Scientist: At the heart of this site is a target glutamate on a strand, which the starting nanobody meets with both a salt bridge and a backbone hydrogen bond. The target is a cupin type-2 domain-containing protein from Actinomycetaceae, possibly a single domain of it.

The target sequence is MTTHDTFVLRRNADMQREAREHMRDGAGTVHLTHILKPEEMFGRGRMFSEITLQPGESIGVHDHQGESEFYYILAGRGTYAVDDETFEVAAGDLTVVPDHHRHGIENTGDEPLVFIALILFTDDHE

The starting nanobody, the binder, is QVQLQESGGGLVQAGGSLRLSCAASGTISSFYAYGWYRQAPGKEREFVATILSSGSTDYADSVKGRFTISRDNAKNTVYLQMNSLKPEDTAVYYCAVRELFSKGTPGGLPYWGQGTQVTVSS

Co-folded model of the target and the binder:
């Protein structure tokens, strides 16, 4: 008989970690700590993760289909691209790429850039 | 391909000012970082200043408060205003540009100009 939990407490040490080389055709290795698993997002999203980029590392410019992605910056600073524009981002900033738009982020500073990535599905999600 | 041409160098007395220009031609993405670097005889090339497509700037400690980097988007030209010049600023000054979000190597590889000589006399 499997016991079902009615809530989640996940200790940091128990979170799944992965490294992705050249994420979205970017530079270097992106380190992710997955705070939630996709199956825990009630079919409403697919990512809730802490991401770390070392100086010069990036998540390459990419688009989203049926979803929107949020970056909330915890530490460091970098350059955020959305469509044809770029902006400096720093700790405490939020970016939101609209559905059907392109974005990316590069650590253009000299310290680690740490942020939360959240992907929620929009009404266009299949 | 991007081509960079520096100008505005020359001989100036200590305490004086010069304005360097770097004209870019060719195709570059909307996502860029321009920089100025300098190399004195017998020394390694060193960072001086950078300006990103976002407008963000940064400077080496040795030039903060004396040098200002700026960009004229209409002319596709980057400037280095150098004030309160010292003999230690004597070097060949190079303009460089790199594309942000380059694939592979963190920080990317820049395109370099040919350099312009700045000489600061006592």
């Amino acid at each position: 008989m499997t016991t079902h939990d009615t809530f989640v407490l996940r200790r940091n040490a128990d979170m799944q970690r992965e490294a992705r080389e050249h994420m979205r055709d970017g530079a270097g290795t992106v380190h992710l700590t997955h705070i939630l698993k996709p199956e825990e997002m009630f079919g409403r999203g697919r990512m809730f993760s802490e991401i770390t980029l070392q100086p010069g590392e990036s998540i390459g410019v990419h688009d989203h289909q049926g979803e929107s992605e949020f970056y909330y910056i915890l530490a460091g600073r970098g350059t955020y691209a959305v469509d044809d524009e770029t902006f400096e981002v720093a700790a405490g900033d939020l970016t939101v790429v609209p559905d059907h738009h392109r974005h990316g982020i590069e650590n253009t500073g000299d310290e680690p850039l740490v942020f939360i990535a959240l992907i929620l599905f929009t009404d266009d999600h299949e | 391909q991007v081509q960079l041409q520096e100008s505005g160098g020359g001989l100036v007395q200590a305490g004086g000012s010069l304005r360097l220009s770097c004209a870019a031609s060719g195709t570059i993405s909307s996502f860029y970082a321009y920089g100025w670097y300098r190399q004195a005889p017998g020394k390694e090339r060193e960072f001086v200043a950078t300006i990103l497509s976002s407008g963000s700037t940064d400077y080496a400690d040795s030039v903060k408060g004396r040098f200002t980097i700026s960009r004229d988007n209409a002319k596709n030209t980057v400037y280095l205003q150098m004030n309160s010049l010292k003999p230690e600023d004597t070097a060949v000054y190079y303009c460089a540009v790199r594309e942000l979000f380059s694939k592979g190597t963190p920080g990317g590889l820049p395109y370099w100009g040919q350099g312009t000589q700045v000489t600061v006399s006592s």

How do they fit together?

Colleague: All structures and binding effects here are model predictions, and experiments could show otherwise. Numbering runs sequentially along each chain, not by an antibody scheme. That glutamate is E106, and the binder reaches it through R98 and F101 in CDR3. Further along, CDR3 follows the target's loops near D25, G28 and G56. CDR1 rests near the target's A81 and D84, and CDR2 lies along T86 to E88. Each round mutates the reference, the best design so far, which begins as the starting nanobody.

Scientist: What happens with L52R in CDR2 and R98Y in CDR3?

Colleague: Predicted affinity decreases sharply. In the reference, L52 rests against the target's T108 and R98 pairs with E106. Tyrosine cannot form that salt bridge, and arginine replaces a compact hydrophobic group with a long charged one. The variant has no reliable placement, and either mutation could be responsible.

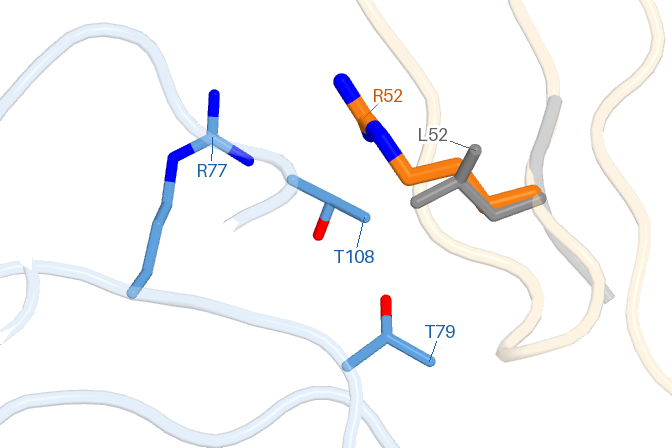
L52R is overlaid on the reference pose near R77, T79 and T108, with the old side chain gray, the new one orange and target residues blue. Only one of the repeated predictions is pictured each time, with dashes for its possible hydrogen bonds; the text follows the consensus of the predictions, so the two can differ.

Scientist: And R98F with F101I, both in CDR3?

Colleague: The pair is predicted to impair binding severely, leaving the pose uncertain. The charge facing E106 is gone again. So is the F101 ring, which lies against the target's V61, T79, A81 and G104 to E106. A smaller, branched isoleucine may cover that surface poorly, though the two effects cannot be separated.

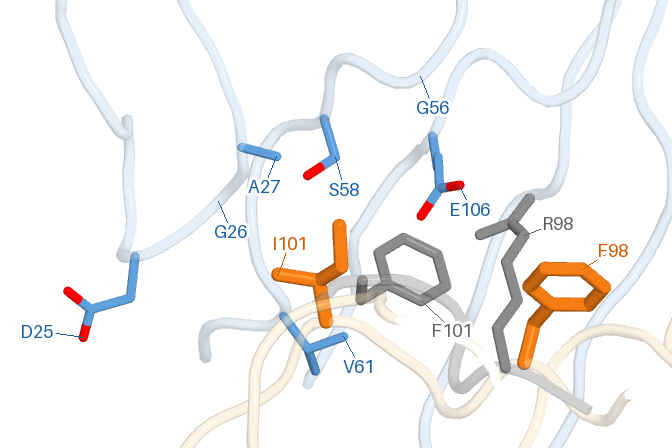
F101I and R98F are overlaid on the reference pose near the target's D25, S58, V61 and E106.

Scientist: How about S56H in CDR2 with L100D in CDR3?

Colleague: Predicted affinity is far lower. S56 normally hydrogen-bonds to the target's E88, and L100 touches T79 and E106. An aspartate beside that glutamate could be repelled, and histidine may not reproduce the serine's bond. Without a dependable pose, both remain guesses.

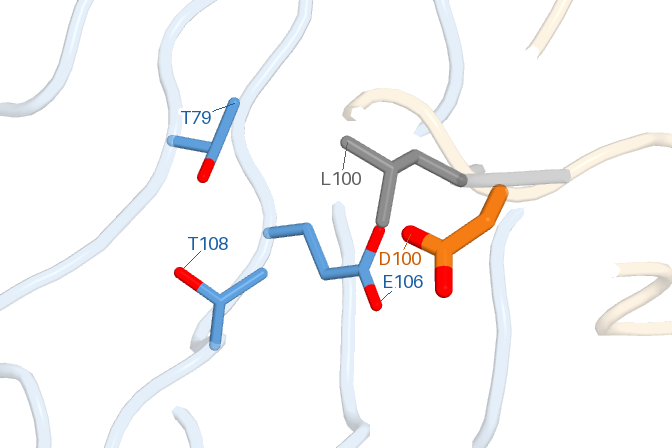
L100D is shown with the target's T79, E106 and T108.

Scientist: What does P106G do, further along CDR3?

Colleague: It is predicted to impair binding heavily, and no clear binding mode emerges. The binder's proline sits against the target's G28, G56 and E57. Glycine removes that ring and frees the backbone, so the loop probably loses both a contact surface and some of its shape.

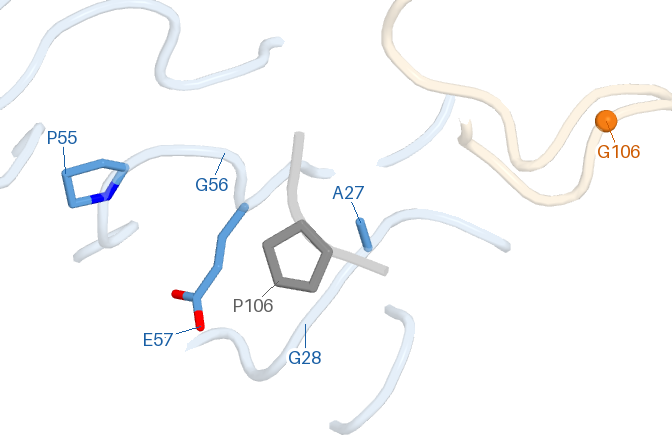
P106G is overlaid on the reference pose beside the target's G28, G56 and E57.

Scientist: Take Y32H in CDR1 together with S56R.

Colleague: Predicted affinity decreases steeply, with no trustworthy pose. Y32 has no consistent contact with the target, so any effect there may be indirect. Arginine gives up the serine's hydrogen bond to E88 but could in principle pair with the same glutamate. The contacts don't explain this result.

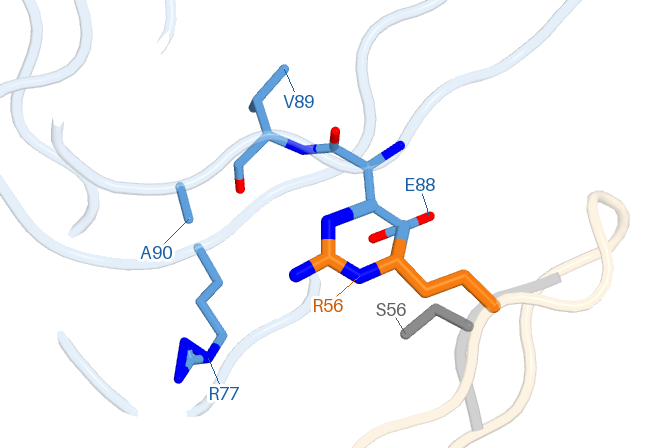
S56R is shown near the target's R77 and E88.

Scientist: What about F31Y in CDR1 with R98K?

Colleague: Here predicted affinity is lower. F31 lies against the target's A81, D84 and T86. Tyrosine keeps A81 and T86, trades D84 for V61, and hydrogen-bonds to the backbone of D83. K98, although still positive, makes no lasting contact, so the E106 salt bridge disappears. Elsewhere, the binder's S56 lets go of E88, its S54 shifts its bonding with T86, and its G104 gains a backbone bond to the target's G26. The missing salt bridge is a plausible cause, but this round alone cannot establish that.

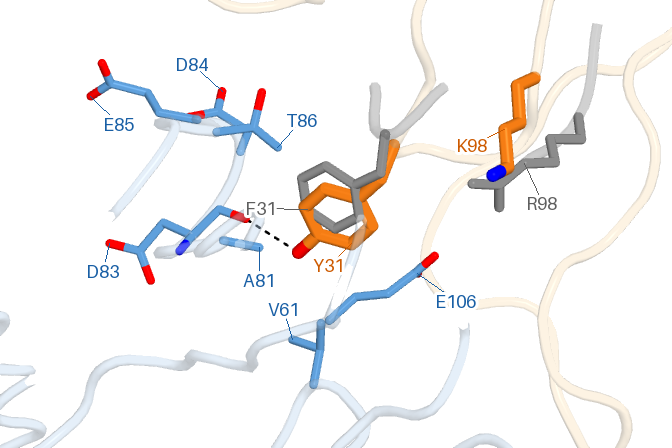
F31Y and R98K are shown with the target's V61, A81, D83, T86 and E106.

Scientist: And F31L?

Colleague: Leucine is predicted to impair binding greatly, and the nanobody's position becomes unclear. It is hydrophobic but lacks the broad, flat face that phenylalanine presents to A81, D84 and T86. Hydrophobicity alone appears insufficient.

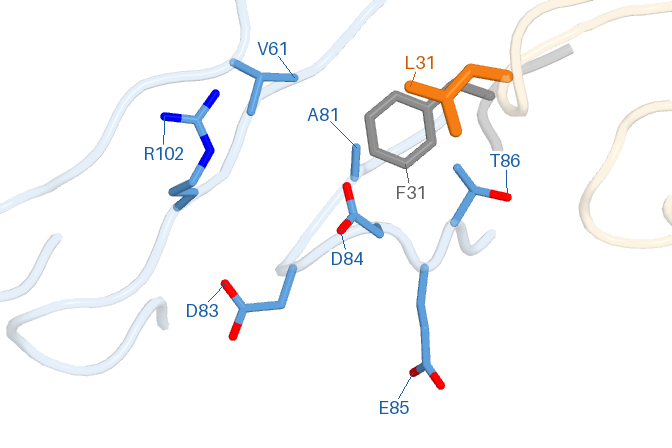
F31L is shown near the target's A81, D84 and T86.

Scientist: What does F31G give?

Colleague: A much lower predicted affinity, again without a settled pose. Glycine leaves no side chain to cover that patch, and it may also loosen CDR1.

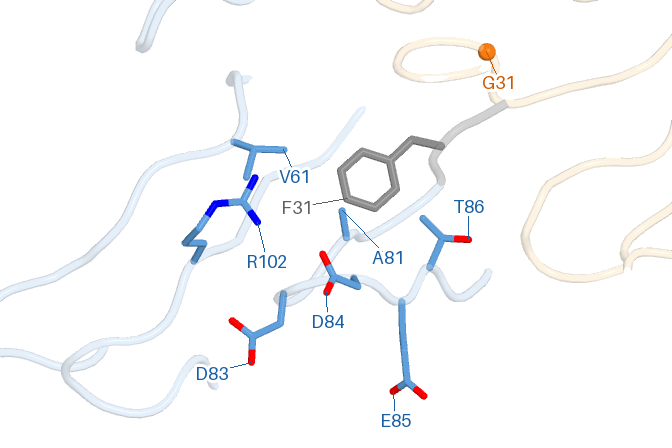
F31G is overlaid on the reference pose near the target's A81, D84 and T86.

Scientist: How does F31V fare alongside G107K in CDR3?

Colleague: Predicted affinity decreases by a wide margin, and the complex is poorly defined. Valine offers much less surface than the ring. The binder's G107 bonds backbone to backbone with the target's G56, a close approach that a lysine might disturb. Either could account for the loss.

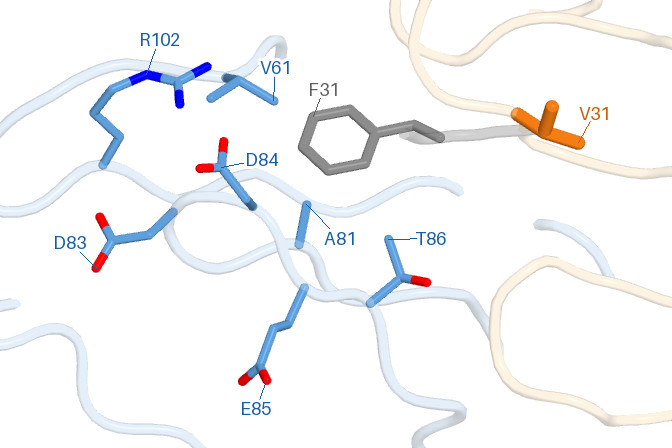
F31V is overlaid on the reference pose with the target's V61, A81, D84 and T86.

Scientist: What happens with F101N?

Colleague: It is predicted to impair binding badly, and no convincing pose forms. Asparagine could in principle keep the backbone bond to E106, but a small polar amide is a poor substitute for a ring against the target's V61, A81 and I105. As the only mutation, it suggests that the side chain itself matters.

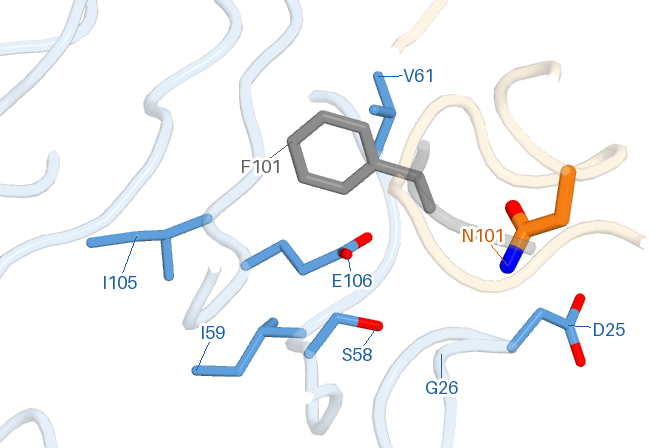
F101N is overlaid on the reference pose near the target's V61, I105 and E106.

Scientist: And F31V by itself?

Colleague: Predicted affinity is far lower, with the placement unresolved. Valine therefore does enough damage without G107K, presumably because it is too short to span A81, D84 and T86. That leaves the effect of the lysine unknown.

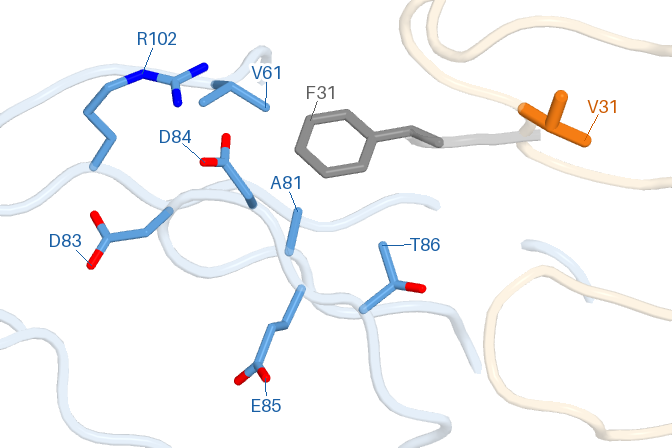
F31V is overlaid on the reference pose beside the target's A81, D84 and T86.

Scientist: Back in CDR2, what does L52T do?

Colleague: Predicted affinity decreases dramatically, and the pose is in doubt. Threonine is shorter and more polar than leucine and may no longer reach the target's T108. That modest contact hardly explains so large a loss, so L52 may also help shape the loop.

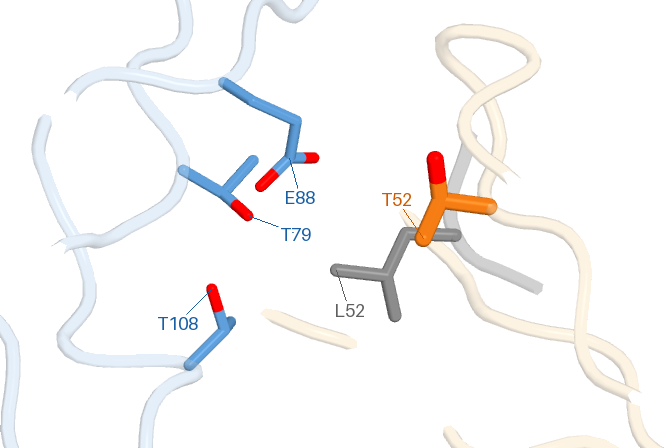
L52T is shown with the target's T79, E88 and T108.

Scientist: What about F101Y with G107R?

Colleague: Together they are predicted to impair binding strongly, with no firm pose to inspect. Tyrosine keeps the ring but brings a hydroxyl to a largely nonpolar patch. Arginine adds bulk where the binder's backbone meets the target's G56. Neither mutation can be singled out.

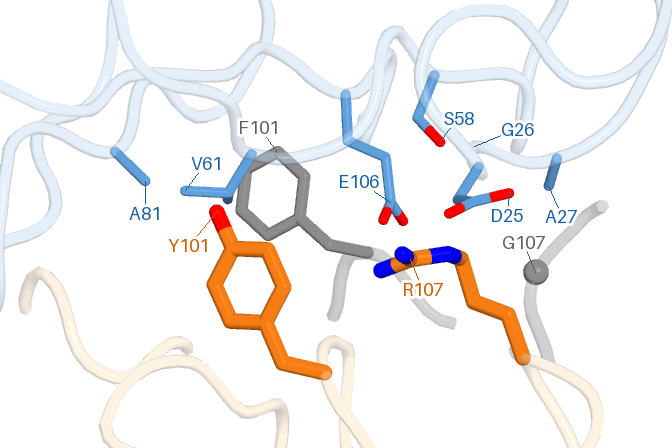
F101Y and G107R are overlaid on the reference pose near the target's S58, V61, A81 and E106.

Scientist: And K103N in CDR3?

Colleague: Predicted affinity is much lower, and the arrangement of the complex is uncertain. K103 lies against the target's D25. Asparagine is shorter and uncharged, so it may offer neither the reach nor the attraction to hold that loop.

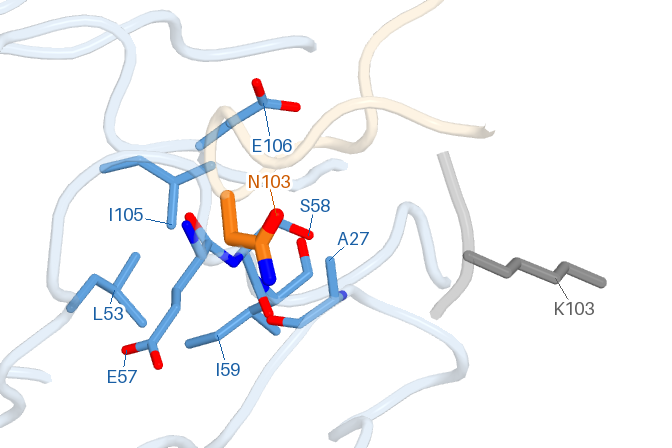
K103N is overlaid on the reference pose with the target's A27, E57, S58 and E106.

Scientist: What does F31Y do alone?

Colleague: It is predicted to improve binding, and this variant becomes the reference. The ring stays against the target's A81, D84 and T86 and now touches V61 too, while the residue gains a hydrogen bond to the backbone of D83. Tyrosine seems to suit the patch because it keeps the aromatic face and adds a hydroxyl where a polar partner is available. This also points to R98K as the cause of the earlier pair's loss. Lysine apparently cannot stand in for arginine's longer, forked side chain opposite E106.

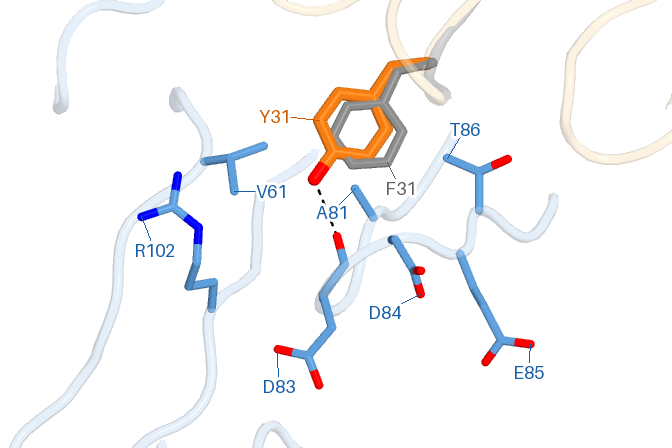
F31Y is shown with the target's V61, A81, D83, D84 and T86.

Scientist: On that reference, what do S56R and K103Y give?

Colleague: Predicted affinity increases, and both mutations are carried forward. Where serine hydrogen-bonded to the target's E88, R56 forms a salt bridge with it and also bonds to the side chain and backbone of T108. It does come close to the like charge of the target's R77.

K103 has a salt bridge to D25 in the reference. Tyrosine gives that up but lies against both H22 and D25, and its backbone bonds to the backbone of D25. Nearby, the binder's S54 gains a hydrogen bond to E88 and F101 reaches T86, while L100 loses touch with E106.

Neither mutation can take the credit alone. Still, position 103 evidently need not be charged, so asparagine's small size may have been its weakness. S56R also appeared in the unfavorable pair with Y32H, which casts suspicion on the histidine, although the rest of the sequence differs too.

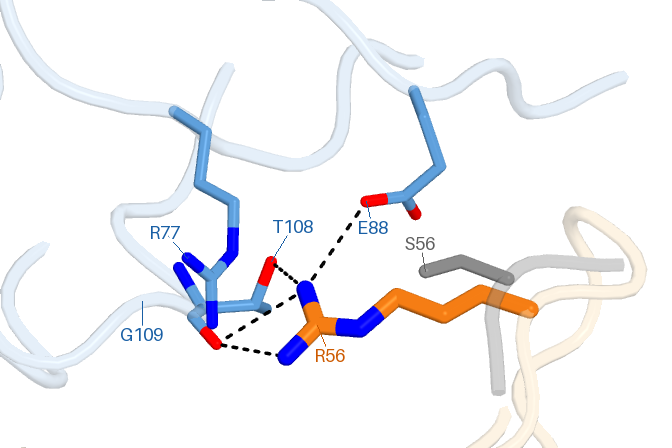
S56R is shown with the target's R77, E88, T108 and G109.

Scientist: Which design is best overall?

Colleague: The one carrying F31Y, S56R and K103Y. Its predicted affinity is far higher than that of the starting nanobody, and its interface is modelled with confidence.

Its sequence is QVQLQESGGGLVQAGGSLRLSCAASGTISSYYAYGWYRQAPGKEREFVATILSSGRTDYADSVKGRFTISRDNAKNTVYLQMNSLKPEDTAVYYCAVRELFSYGTPGGLPYWGQGTQVTVSS

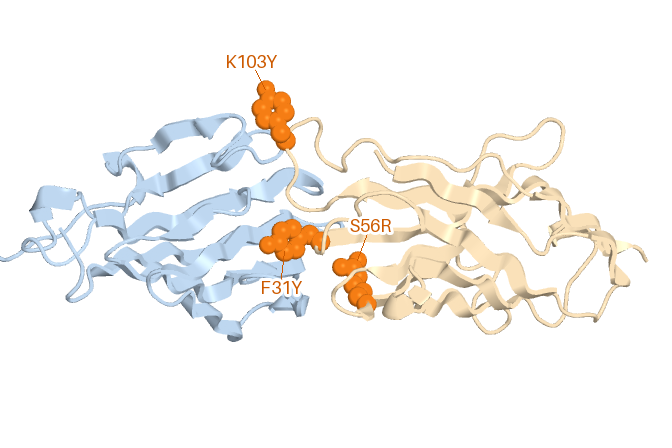
The final complex is shown with the target pale blue, the binder pale orange and the side chains that differ from the start as orange spheres.

Scientist: So what does this target want from a binder?

Colleague: The predictions favor aromatic rings over the surface around its V61, A81 and T86: phenylalanine at binder position 101, and tyrosine at 31, where it can also bond to the D83 backbone. They favor arginine at 98 opposite E106 and leucine at 52 against T108. As a pair, they favor arginine at 56 beside E88 and tyrosine at 103 against H22 and D25.

In CDR2, the binder's S53 and S54 supply hydrogen bonds along T86 to E88. In CDR3, P106 is worth keeping, as are the binder's G104 and G107, whose backbones meet the target's G28 and G56.

The predictions argue against smaller, nonaromatic residues at 31, asparagine at 101 or 103, threonine at 52, glycine at 106 and even lysine at 98. An acid at 100 or bulk at 107 also looks risky, though each appears only alongside another mutation.